# Mutational analysis of a minibinder against Mycoplasmoides hydroperoxide reductase

The target is hydroperoxide reductase from Mycoplasmoides.

Target sequence: MDKKYDITAVLNDDSSINAVSDNFQITLDARPKEKSKGINPLSAFLAGLAACELATANAMAAAKMITLNKALINIKGYRLTNPSDGYFGLRELNIHWEIHSPNEEEEIKEFIDFVSKRCPAHNTLHGTSNFKINISVTLVH

Starting binder sequence: SEEDLEELEEMYRNMTNLFAASDLLDVDEEYELIEMMAEHSPLVREFYEEARRQGVENLEEFFEEFYRRKKRQQ

All structures and changes in binding described here are computational predictions, not laboratory measurements.

## Helices 1 and 2 and their connecting loop

The first variant combines N14->D and L25->F and is predicted to improve binding. In the binder's helix 1, D14 rests against target A62, as the asparagine did. In the loop, F25 keeps the leucine's backbone hydrogen bond to target K3 and adds packing against target T56, M60 and P120. A broad aromatic ring plausibly covers this largely nonpolar patch better, although the two mutations are not tested separately. Both enter the running best.

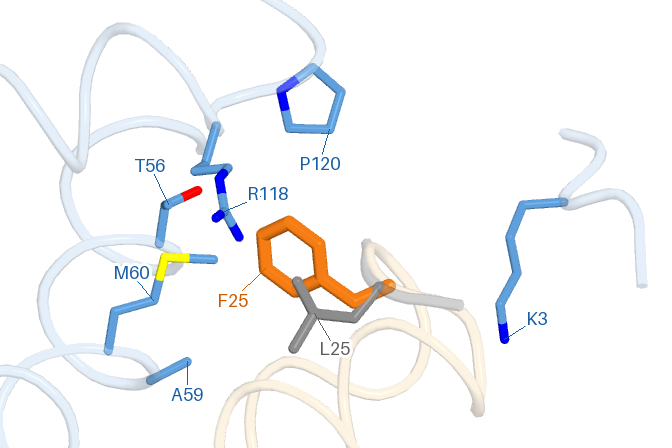
L25->F beside target K3, T56, M60 and P120, with the old side chain in gray, the new one in orange and target residues in blue. Each close-up shows one of several predicted models, with close polar atoms joined by dashes; the discussion ignores those that don't recur across predictions.

With S22->E and D23->E, at the end of helix 1, the design is expected to be a weaker binder. Binder positions 22 and 23 still hydrogen-bond through the backbone to target K3 and Y5, respectively. The longer acidic side chains add no contact, and the unchanged bonds leave the decline unexplained. Neither mutation is kept.

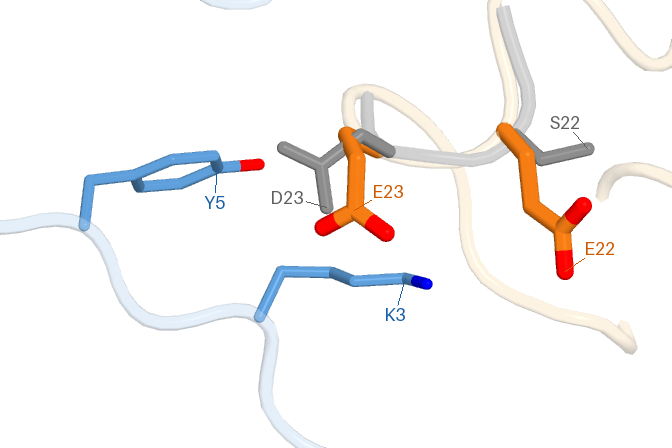
S22->E and D23->E with target K3 and Y5.

Pairing N17->E in helix 1 with E32->Y in helix 2 is predicted to impair binding. Binder residue 17 lies against target N58 before and after. Y32 packs against target R118 but cannot form the glutamate's salt bridge, and binder F25 loses contact with target P120. Giving up the charge pair is a likely cost, and the running best is unchanged.

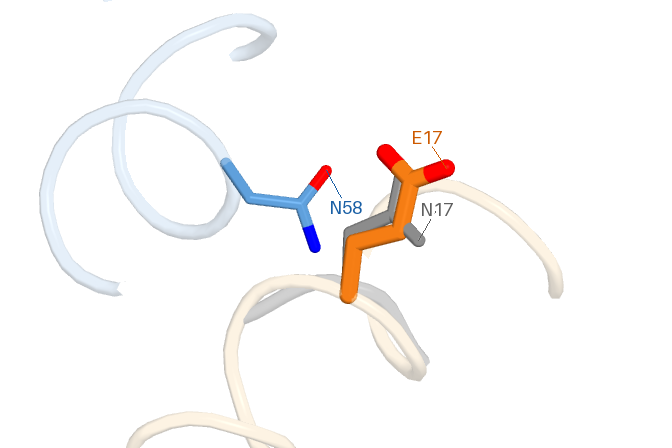
N17->E next to target N58.

## The end of helix 1 and the adjoining loop

The variant carrying A20->L and L24->R scores far below the running best. Originally, binder A20 only grazes target N58, while binder L24 sits loosely among target K3, Y5, C52, A55 and P120. The mutant has no reliable docked arrangement, so its contacts cannot be read. Crowding at position 20 or a charge in the mostly nonpolar surroundings of position 24 could be responsible.

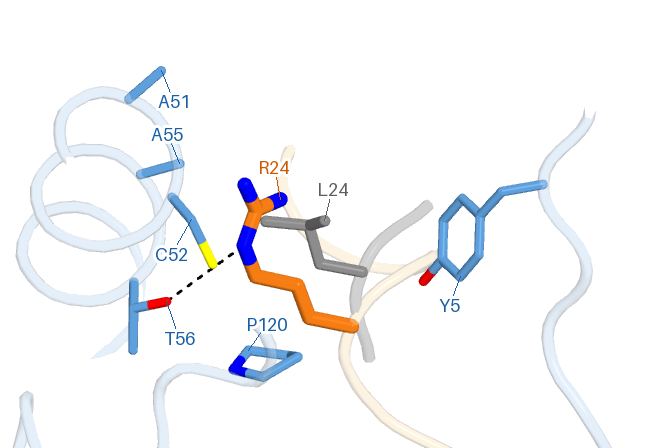
L24->R among target Y5, C52, A55, T56 and P120.

Combining A20->L with F25->E is predicted to destabilize the complex severely. Again the binder cannot be placed with confidence. Glutamate would put a charge where the phenyl ring covered target T56, M60 and P120, a poor chemical match. However, this variant shares A20->L with the previous one, so the leucine may contribute to both results. Both variants are discarded.

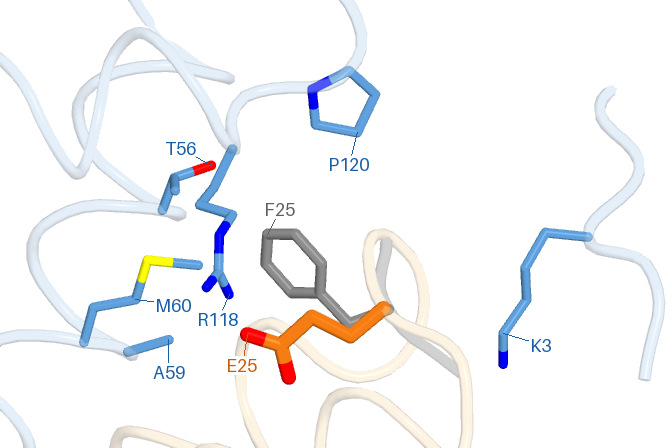
F25->E near target K3, T56, M60 and P120.

The loop mutations F25->K and D26->N are together predicted to be harmful. Binder K25 only brushes target K3 and A59, losing both the backbone hydrogen bond and the ring's packing. Binder D26 lay at the edge of target M1 and K3, and N26 retains only slight contact with K3. A flexible, charged lysine appears to be a poor substitute for the ring, and the running best stands.

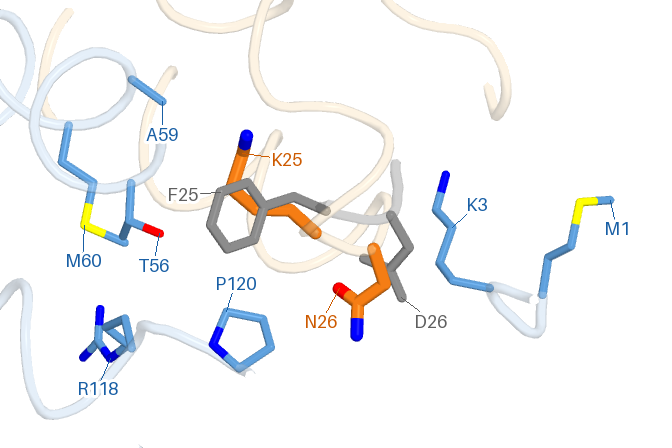
F25->K and D26->N with target M1, K3, T56, A59, M60 and P120.

## Around target M60 and the N-terminal segment

In helix 2, E32->Q with L33->A is expected to give a weaker binder. Neutral Q32 loses the salt bridge to target R118 and finds no lasting partner. Binder L33 spanned target M60 and A63, whereas the short alanine reaches only M60. Binder F25 also loses target P120. Electrostatic and hydrophobic contacts disappear together, so their costs cannot be separated, and neither mutation is retained.

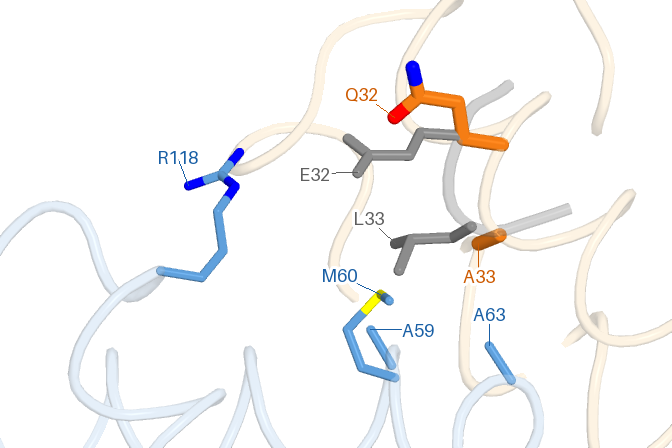
E32->Q and L33->A opposite target M60, A63 and R118.

S22->A together with F25->I scores below the running best. Binder A22 preserves the backbone hydrogen bond to target K3. I25 loses its own bond to K3 and the ring's packing, making only glancing contact with K3 and target M60. Binder L24 gains packing against target C52, evidently without compensating. Isoleucine is nonpolar but branched near the backbone, which suggests that shape matters at position 25 as well as hydrophobicity.

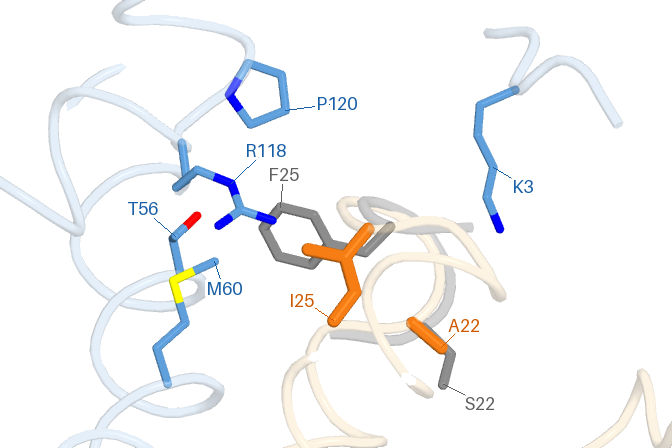
S22->A and F25->I with target K3, T56, M60 and P120.

For N17->L with F25->Y, binding is predicted to be greatly impaired. Binder L17 only skims target N58 and A59, where the asparagine packed against N58. Y25 keeps the backbone bond to target K3 but lies against A59 instead of T56, M60 and P120, and binder A21 gains contact with target A55. The added hydroxyl may displace the ring from its patch, though the change at position 17 could also contribute. The running best keeps N17 and F25.

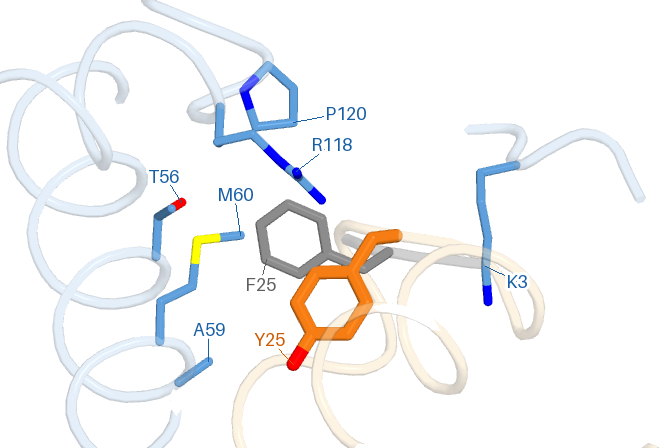
F25->Y near target K3, T56, A59, M60 and P120.

Introducing D23->G and E29->T is predicted to stabilize the complex. Binder G23 maintains the backbone hydrogen bond to target Y5, and neighbouring binder L24 now packs against target C52. In helix 2, E29 had no persistent partner, while T29 lightly touches target M60 and R118. Glycine may let the end of helix 1 settle more comfortably, but its effect is not isolated. Both mutations are carried forward.

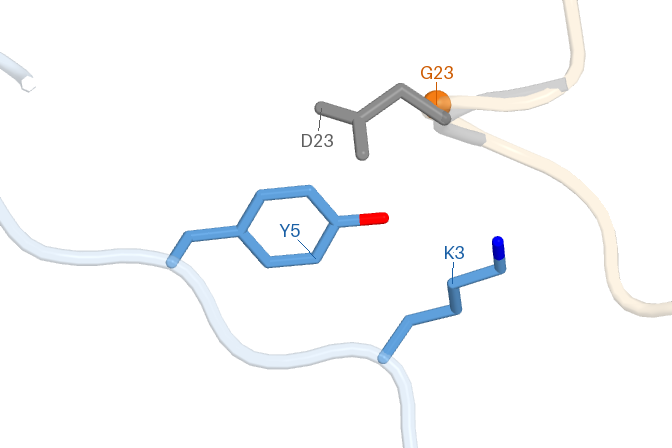
D23->G beside target K3 and Y5.

## Helix 2 opposite target A63 and K64

The M36->E and E49->D variant is expected to bind more weakly. In the running best, binder M36 packs against target A63 and K64. E36 keeps the A63 contact and forms a salt bridge with K64, while binder residue 49, in helix 3, has no lasting target contact in either form. An exposed salt bridge may not repay the loss of methionine's flexible, nonpolar packing. The pair is dropped.

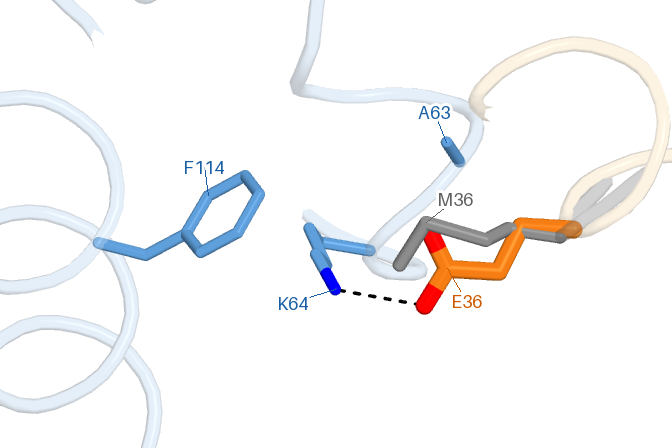
M36->E facing target A63, K64 and F114.

E32->Q combined with M36->F is predicted to impair binding. Binder Q32 again fails to hold target R118. F36 packs against target A63 but loses K64, perhaps because a rigid ring follows this surface less well than methionine. The missing salt bridge could account for the decline by itself, so the evidence against phenylalanine is limited. The running best is unchanged.

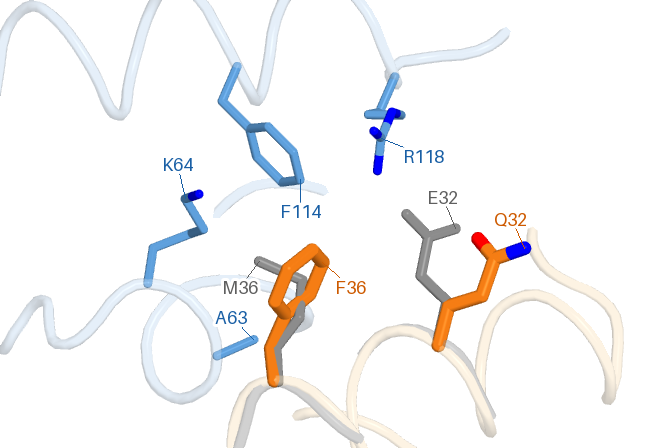
E32->Q and M36->F with target A63, K64, F114 and R118.

## Around target C52, P120 and R118

A variant with S22->N and L24->Y is expected to be a much weaker binder. Binder N22 retains the backbone bond to target K3. Y24 extends the leucine's contact with target C52 to include A55, but adjacent binder F25 loses T56 and P120. The bulkier residue may gain its contact by pushing the phenylalanine out of place, and neither mutation is adopted.

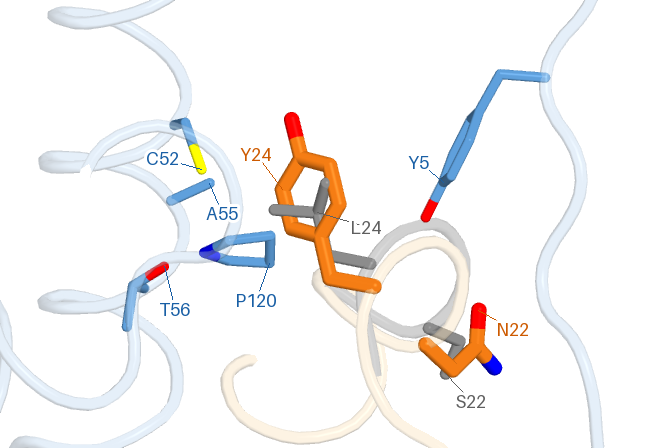
S22->N and L24->Y with target Y5, C52, A55, T56 and P120.

E32->Q with L33->F is predicted to be very harmful. Binder Q32 makes only marginal contact with target R118 in place of the salt bridge. F33 touches target M60 but not A63, and binder F25 loses M60. The decline exceeds those of the earlier E32->Q variants, suggesting that a ring at position 33 disturbs the packing that leucine shares with F25. Binder E32 and L33 remain.

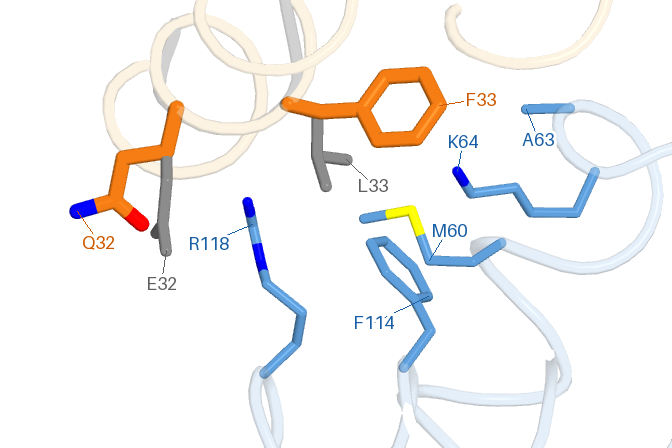
E32->Q and L33->F near target M60, A63 and R118, with the old binder superimposed on the new pose.

The combination of F25->H and E32->G scores well below the running best. Binder H25 only grazes target K3, T56, M60, R118 and P120, without the former packing or backbone bond. G32 has no side chain to pair with R118 and may also weaken helix 2. Binder A21 and L24 gain contact with target A55, but this apparently cannot offset a smaller, more polar ring and a lost salt bridge.

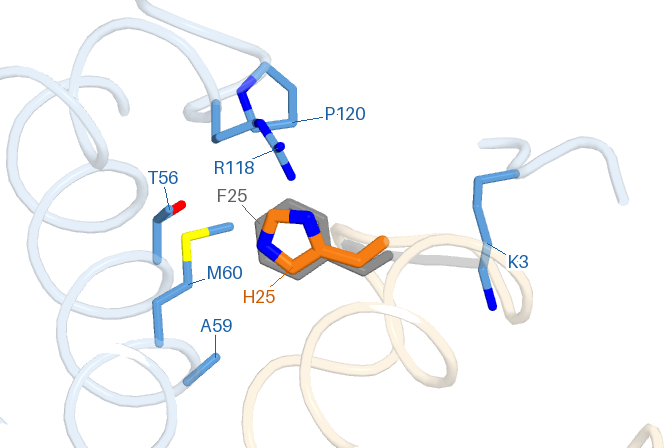
F25->H among target K3, T56, M60, R118 and P120.

A large loss of binding is predicted for S22->D with E32->F. Binder D22 adds a salt bridge to target K3 on top of its backbone bond. F32 packs against target R118 without pairing with its charge, and binder F25 loses target P120, as happened in the E32->Y variant. The new salt bridge does not appear to replace the old one, so the running best keeps S22 and E32.

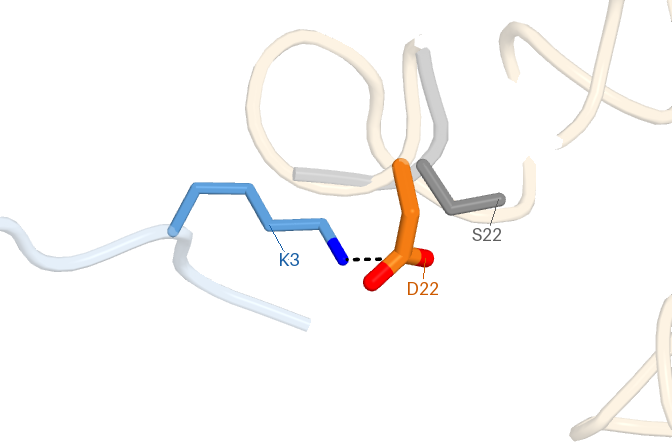
S22->D beside target K3.

## Helix 1 near target A59

E10->Q and L18->I, both in helix 1, are together predicted to be helpful. Binder residue 10 has no persistent target contact before or after, and I18 only brushes target A59, as the leucine did. Elsewhere, binder D26 gains a hydrogen bond to the backbone of target M1. A subtle repositioning is possible, but the contacts of the mutated residues do not explain the gain. Both mutations are kept.

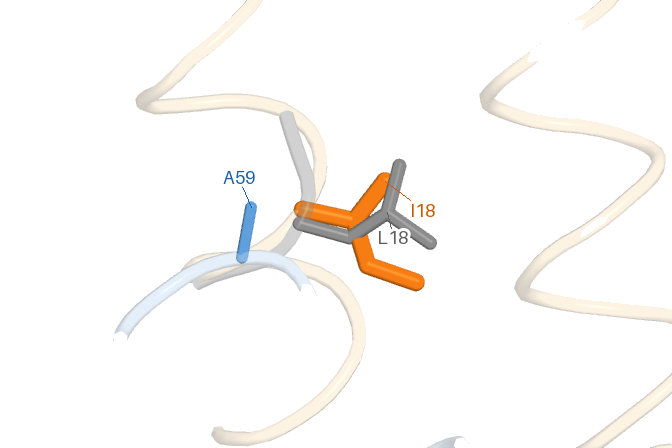
L18->I next to target A59.

## The complete interface

This last variant is the best overall, carrying E10->Q, N14->D, L18->I, D23->G, L25->F and E29->T. It is expected to be a much stronger binder than the starting design, and its interface is modelled with confidence.

Final binder sequence: SEEDLEELEQMYRDMTNIFAASGLFDVDTEYELIEMMAEHSPLVREFYEEARRQGVENLEEFFEEFYRRKKRQQ

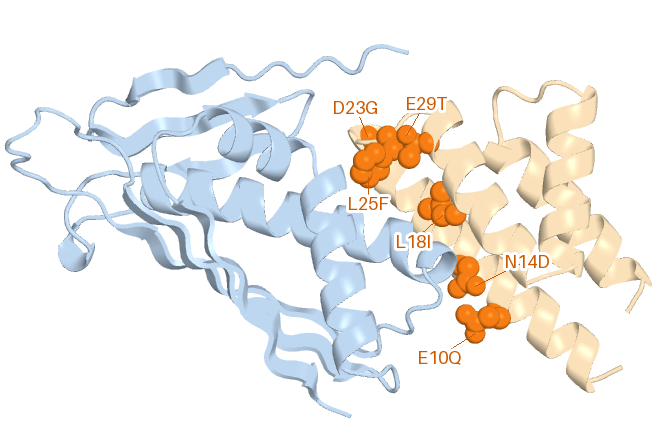
The final complex, with the target in pale blue, the binder in pale orange and side chains that differ from the start as orange spheres.

The predictions favor phenylalanine at binder position 25, covering target T56, M60 and P120, and glutamate at position 32, paired with target R118. Every variant replacing either one scores lower, although each also carries a second mutation. Around these, the models prefer aliphatic or flexible nonpolar binder side chains: L24 against target C52, L33 against M60 and A63, and M36 against A63 and K64. Binder M37 on target A62 and A63, and H40 on target M65, extend this surface but were never varied.

Along helix 1, the favored design places binder D14 against target A62 and N17 against target N58. Small residues, S22 and G23, hydrogen-bond through the backbone to target K3 and Y5, while loop residue D26 bonds to the backbone of target M1.

The predictions argue against charged, polar or beta-branched replacements for binder F25, loss of the negative charge at 32, aromatic rings at 24 and 33, and probably added bulk at 20. They also give no support to new salt bridges with target K3 or K64 that come at the expense of the existing packing or the R118 pair.